Interviewer: The target is a Roadblock/LAMTOR2 domain-containing protein from Actinomycetes: MASDDDSELIAVMRALREQVVGVTDVAVATRDGLLIAADSGEEVDLDRLAALAAATLGLASGGGAAVDRGVPGQVTLEYSSGYLAVRPVGSTALMVVLGDRGMDLAGFRAHAQAAVEGLGTLLAAEKVHAHTDI

The starting nanobody, numbered sequentially along its chain, is: QVQLVESGGGLVQAGGSLRLSCAASGSISSIKAMGWYRQAPGKERELVAAIFSLNGNTYYADSVKGRFTISRDNAKNTVYLQMNSLKPEDTAVYYCAARLYQSKYNYWGQGTQVTVSS

Designer: Every structure and outcome here comes from computation, with nothing measured in the lab.

Interviewer: In the first trial, is predicted binding impaired by A33P/A97L?

Designer: Yes, impaired. These alanines, in CDR1 and CDR3, only graze the target's I134, and the variant has no reliable pose. Proline's rigidity or leucine's bulk may be responsible, but the trial cannot separate them.

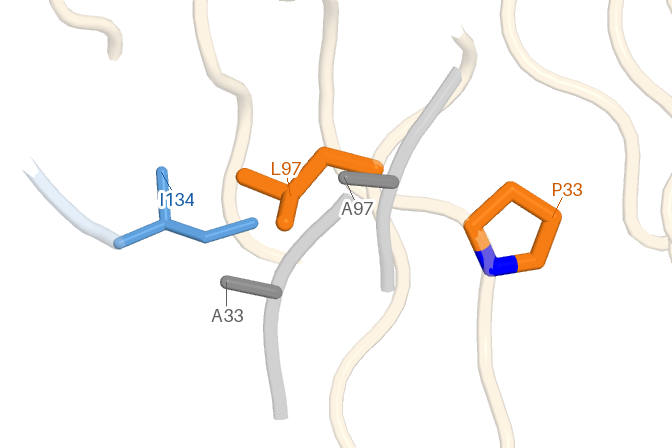
A33P/A97L on the earlier pose near I134, with old side chains gray, new ones orange and target residues blue. In every panel, a dashed line is a polar contact in that particular model; the discussion ignores those that don't recur across predictions.

Interviewer: Quick check on F52R: predicted gain, loss or wash?

Designer: Loss. F52 in CDR2 rests against the target's E126, K127 and V128, whereas the arginine variant cannot be placed with confidence. Its positive charge may sit poorly beside that lysine.

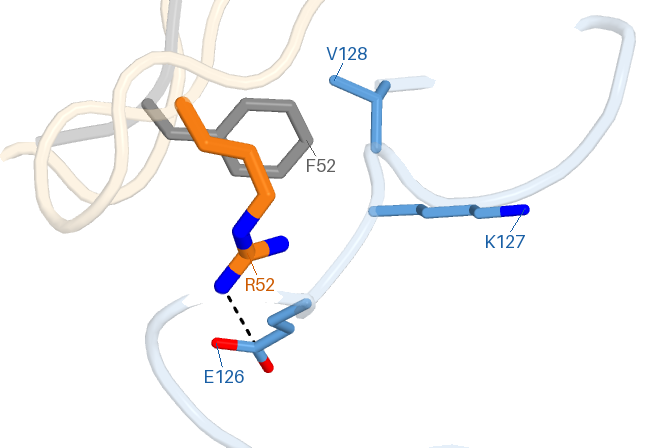
F52R with the target's E126, K127 and V128.

Interviewer: Could Y59T/N106D cost the binder some grip?

Designer: No, the predicted grip tightens. In CDR2, Y59 lies against the target's V128 and H131; the smaller threonine touches V128 and A130 and hydrogen-bonds to the V128 backbone. In CDR3, position 106 trades the target's I134 for packing and a backbone hydrogen bond with M1. The framework shifts too, with Y37 reaching the target's M1 and L47 moving to its A130. The pair shares the credit and carries forward.

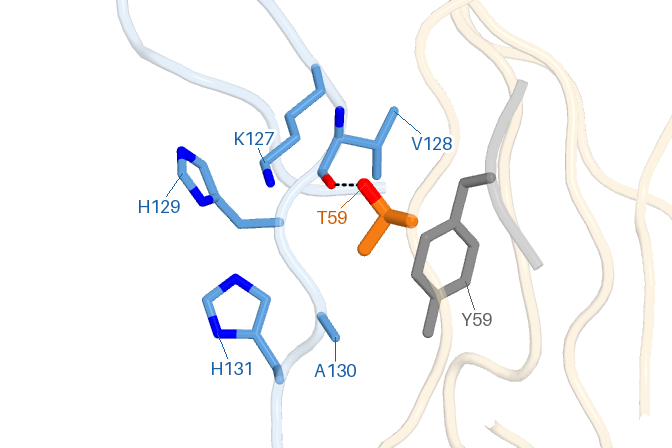
Y59T with the target's K127 through H131.

Interviewer: In a word or two, what is the predicted consequence of L54F/N55R?

Designer: Steep decline. In CDR2, L54 nestles against the target's T30, T92 and L123, while N55 hydrogen-bonds to the backbone of L123 and E126. The variant has no dependable pose, and either larger side chain could be disrupting that fit.

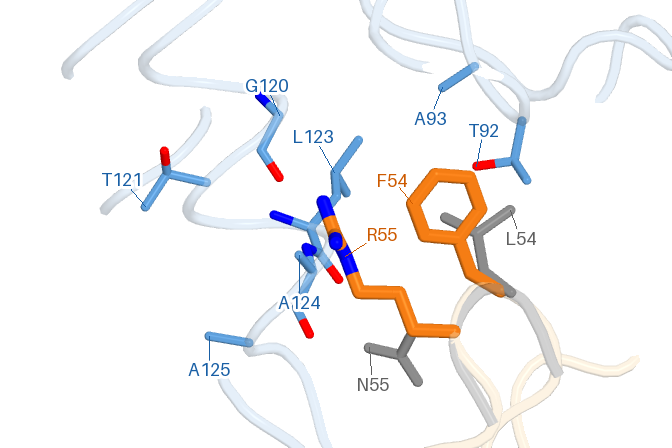
L54F/N55R on the earlier pose, near the target's T92, L123 and A124.

Interviewer: Is K32R a poorer binder than the best design so far?

Designer: Yes, it is predicted to be poorer. K32 in CDR1 only skims the target's S3, D6 and E126. Arginine keeps the charge, yet no convincing pose emerges, and the contacts don't explain why.

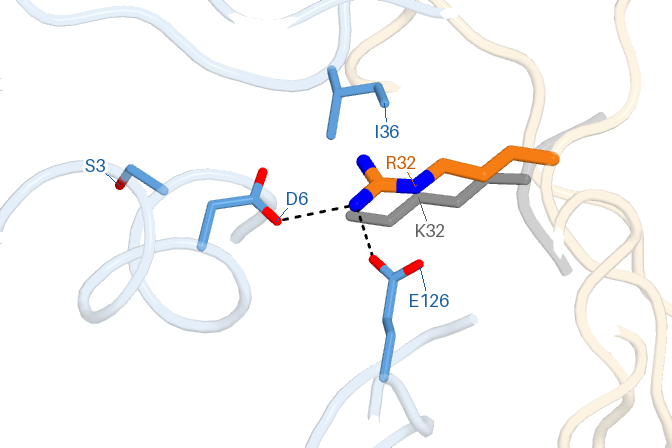
K32R with the target's S3, D6 and E126.

Interviewer: Is binding impaired by F52V/Q102N?

Designer: Not at all; it's predicted to be enhanced. Valine keeps phenylalanine's contacts with the target's E126 and K127, suggesting the ring is dispensable. In CDR3, Q102 touches the target's L35 and bonds to the I36 backbone, while the shorter asparagine hydrogen-bonds to D47 instead. Either could be helping, and both stay.

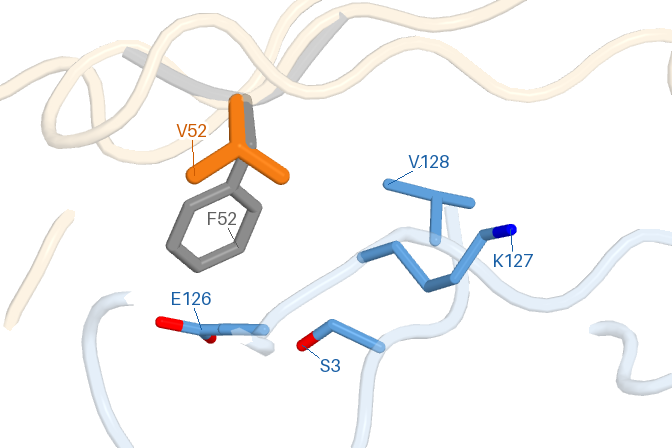
F52V with the target's E126, K127 and V128.

Interviewer: S30R: gain, loss or wash?

Designer: A predicted wash. S30 in CDR1 brushes the target's L34. Arginine makes fuller contact with it, to no evident benefit, so serine stays.

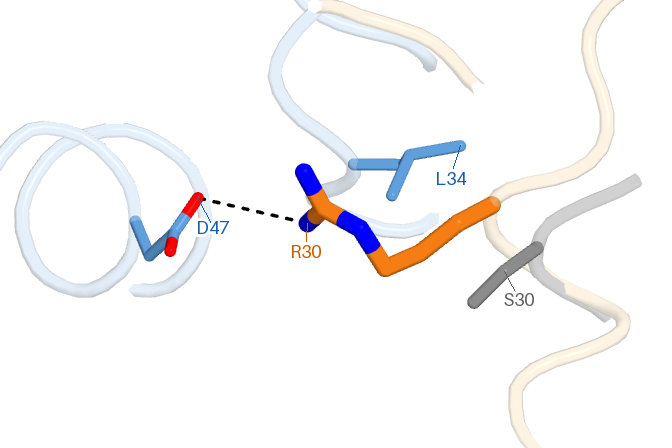
S30R with the target's L34 and D47.

Interviewer: Could L54N weaken the binder's grip?

Designer: Yes, the modelled grip loosens drastically. Leucine sits against the target's T92 and L123, and with asparagine the pose becomes uncertain. The two side chains are similar in size, so the likely problem is putting a polar amide on a largely hydrophobic patch.

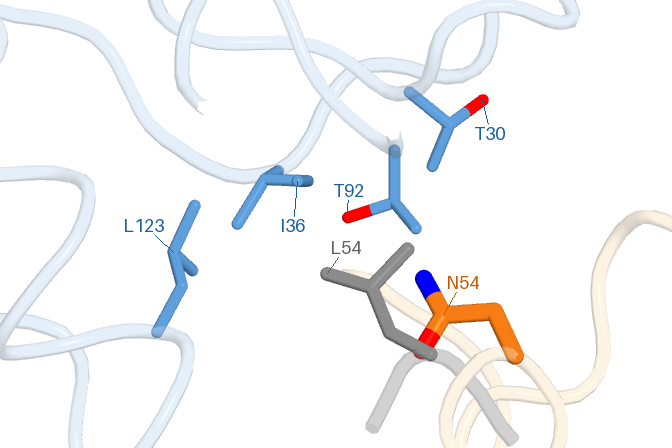
L54N on the earlier pose, near the target's T92 and L123.

Interviewer: How would you sum up the effect of N55V/N57S?

Designer: A severe predicted decline. These CDR2 asparagines hold the target's backbone where a helix gives way to a loop: N55 bonds to L123, A124 and E126, and N57 to the last two. The variant lacks a trustworthy pose. Valine's side chain cannot hydrogen-bond and serine's may fall short, but their effects aren't separated.

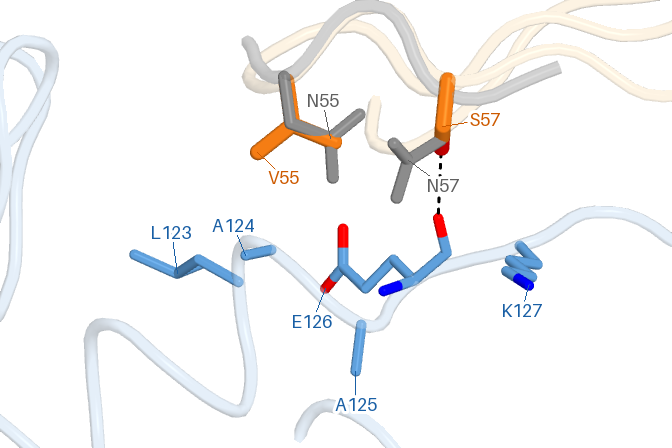
N55V/N57S with the target's L123 through K127.

Interviewer: Is A33Y a poorer binder than the best design so far?

Designer: Yes, far poorer in the prediction. A33 makes glancing contact with the target's M1 and V128, while tyrosine presses against V128 and I134. The new contacts don't account for the loss, though the ring may crowd a spot suited to something small.

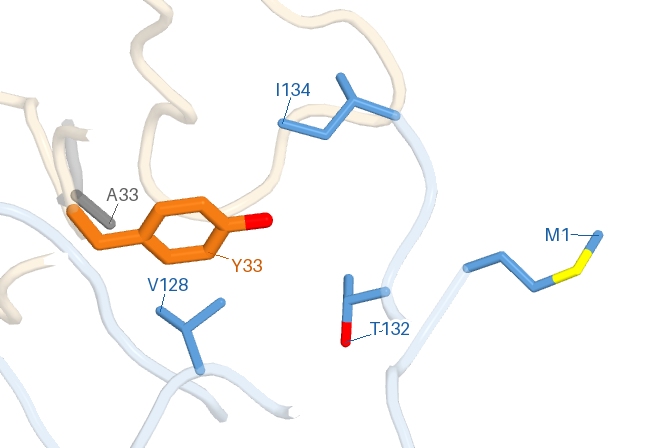
A33Y with the target's M1, V128 and I134.

Interviewer: Is predicted binding impaired by N55M?

Designer: Yes, badly. Methionine lies against the target's T92 and A124, but asparagine's hydrogen bonds to the L123, A124 and E126 backbone are gone. Hydrophobic contact apparently cannot replace them.

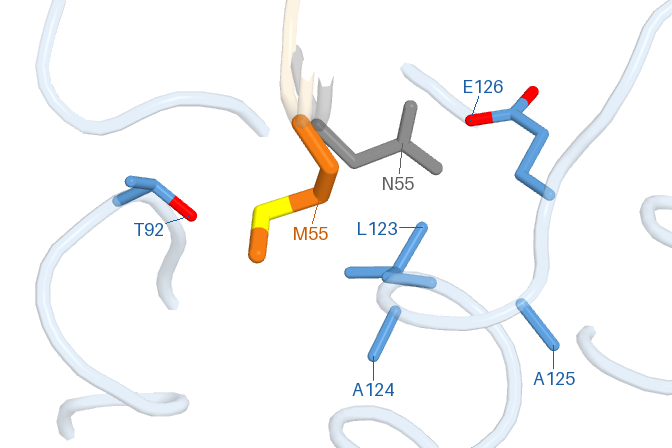
N55M with the target's T92, L123, A124 and E126.

Interviewer: Gain, loss or wash for R99A?

Designer: A predicted gain. R99 in CDR3 touches the target's M1 and bonds to the backbone of M1 and I134. Alanine keeps only the packing on M1, while the binder's N102 picks up a hydrogen bond to the target's L35 backbone. Removing a long side chain may let CDR3 settle differently. The substitution is kept.

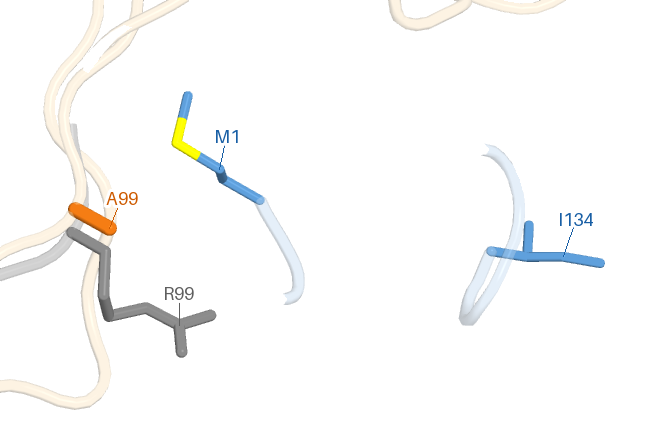
R99A with the target's M1 and I134.

Interviewer: Could K32R cost the current design some grip?

Designer: No, the predicted grip tightens. Lysine is only loosely near the target's S3 and E126, whereas arginine forms salt bridges with both D6 and E126, although the binder's N102 loses its bond to L35. Arginine's broad charged tip suits bridging two acids. The same substitution hurt before F52V/Q102N and R99A, so its value seems to depend on its surroundings. It now carries forward.

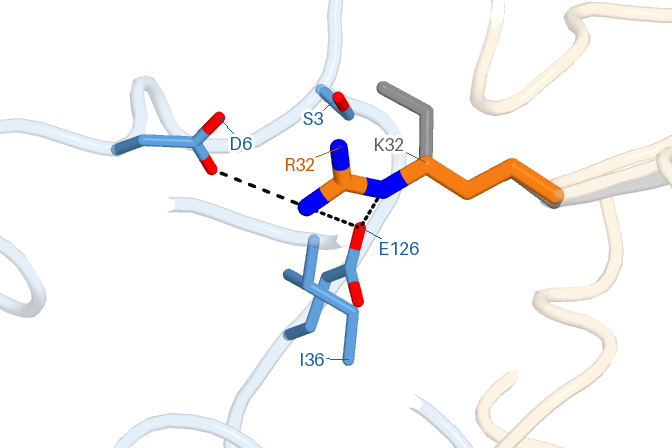
K32R with the target's S3, D6 and E126.

Interviewer: What is the predicted consequence of S29N?

Designer: None. Serine and asparagine alike just graze the target's L34 from CDR1, probably too lightly to matter. Serine remains.

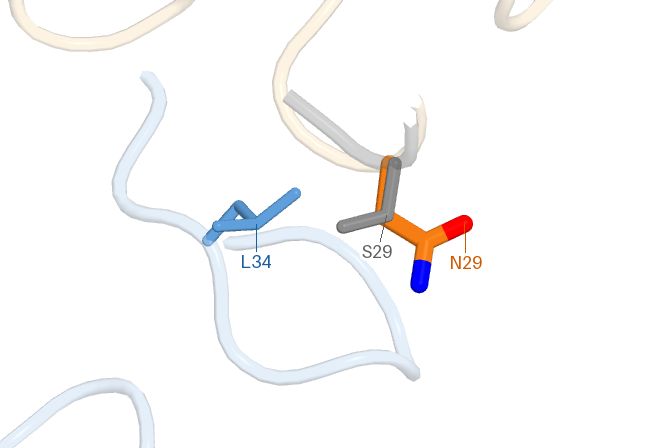
S29N with the target's L34.

Interviewer: Is L54F on its own a poorer binder than the best design so far?

Designer: Yes, it is expected to be much poorer. Phenylalanine keeps leucine's contacts with the target's T92 and L123 and adds A93, so lost contacts aren't the explanation. Since asparagine also fares badly here, the patch seems to need leucine's shape as well as its hydrophobicity.

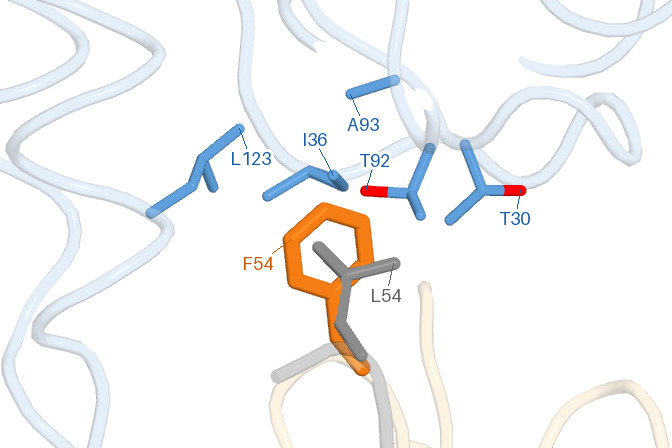
L54F with the target's T92, A93 and L123.

Interviewer: Is binding impaired by S29N/A99R?

Designer: No, it's predicted to be preserved. N29 again skims the target's L34. The restored arginine touches the target's M1 and hydrogen-bonds to S3, and the binder's L47 regains contact with V128. So alanine's earlier advantage may depend on context too. Neither substitution is adopted.

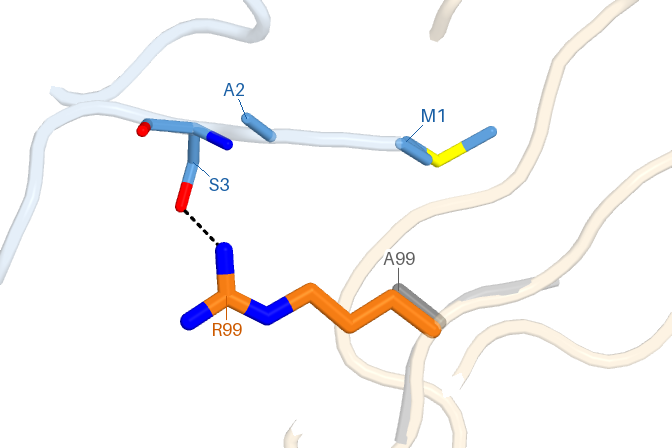
A99R with the target's M1, A2 and S3.

Interviewer: And N57P: gain, loss or wash?

Designer: A large predicted loss, with no reliable pose. Proline has no hydrogen-bond donor to replace N57's links to the target's A124 and E126 backbone, and its ring may also distort CDR2.

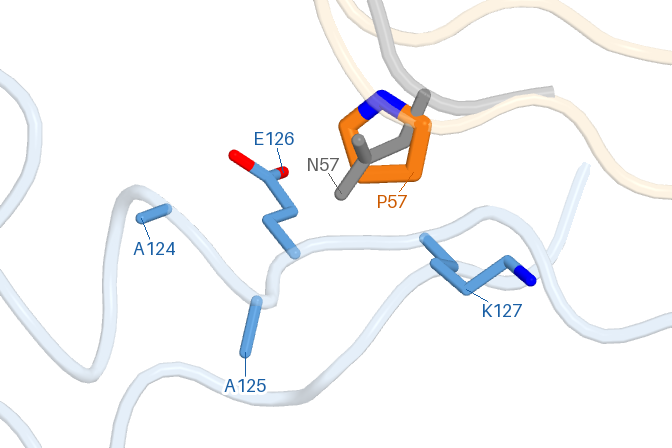
N57P on the earlier pose, near the target's A124 and E126.

Interviewer: Could N55L loosen the binder's grip?

Designer: Yes, sharply, in the prediction. N55 touches the target's A124 and bonds to the backbone of L123, A124 and E126; the leucine variant cannot be confidently positioned. Leucine roughly matches asparagine's shape but lacks its amide, which points, as methionine does, to the hydrogen bonds.

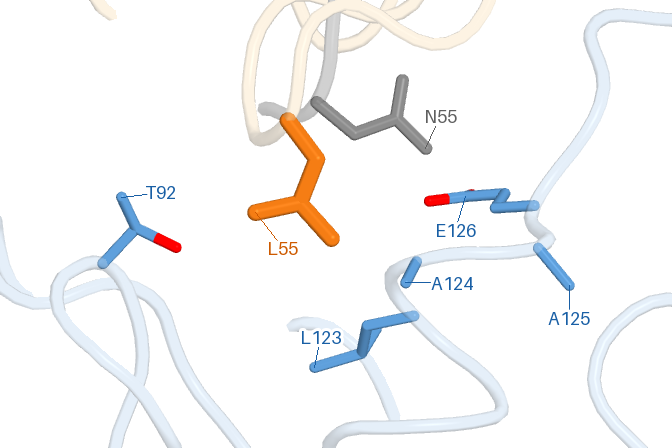
N55L with the target's L123, A124 and E126.

Interviewer: Which design comes out best overall?

Designer: The one carrying K32R/F52V/Y59T/R99A/Q102N/N106D, which has a confidently modelled interface and is predicted to bind far better than the start: QVQLVESGGGLVQAGGSLRLSCAASGSISSIRAMGWYRQAPGKERELVAAIVSLNGNTTYADSVKGRFTISRDNAKNTVYLQMNSLKPEDTAVYYCAAALYNSKYDYWGQGTQVTVSS

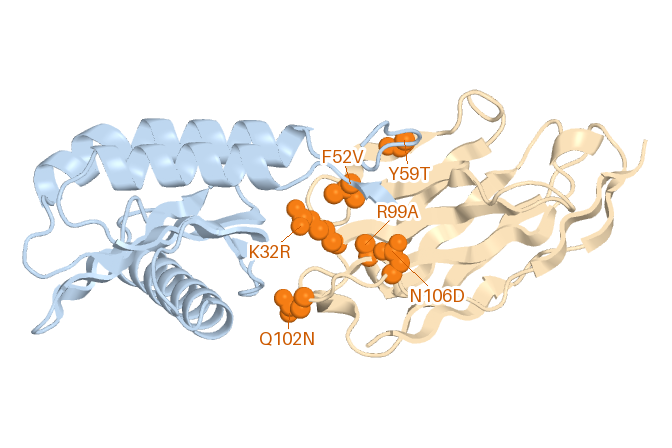
The final complex, with the target pale blue, the binder pale orange and side chains differing from the start as orange spheres.

Interviewer: What does this target want from a binder?

Designer: The predictions favor a CDR2 fitted to the target's L123 through V128. That means leucine at 54 against T92 and L123, and asparagines at 55 and 57 to hydrogen-bond with the backbone. Compact V52 and T59 suit the same stretch, though each arrives with a second substitution.

In the final setting, they also favor arginine at 32 between the target's D6 and E126. The binder's Y37, A99 and D106 gather around the target's M1, while Y101 covers its T30, L34 and I36. The substitutions tried at binder positions 29 and 30 matter little.

The predictions argue against arginine at 52, asparagine or phenylalanine at 54, hydrophobic replacements at 55, proline at 57 and tyrosine at 33. Extra contact alone does not bring better predicted binding.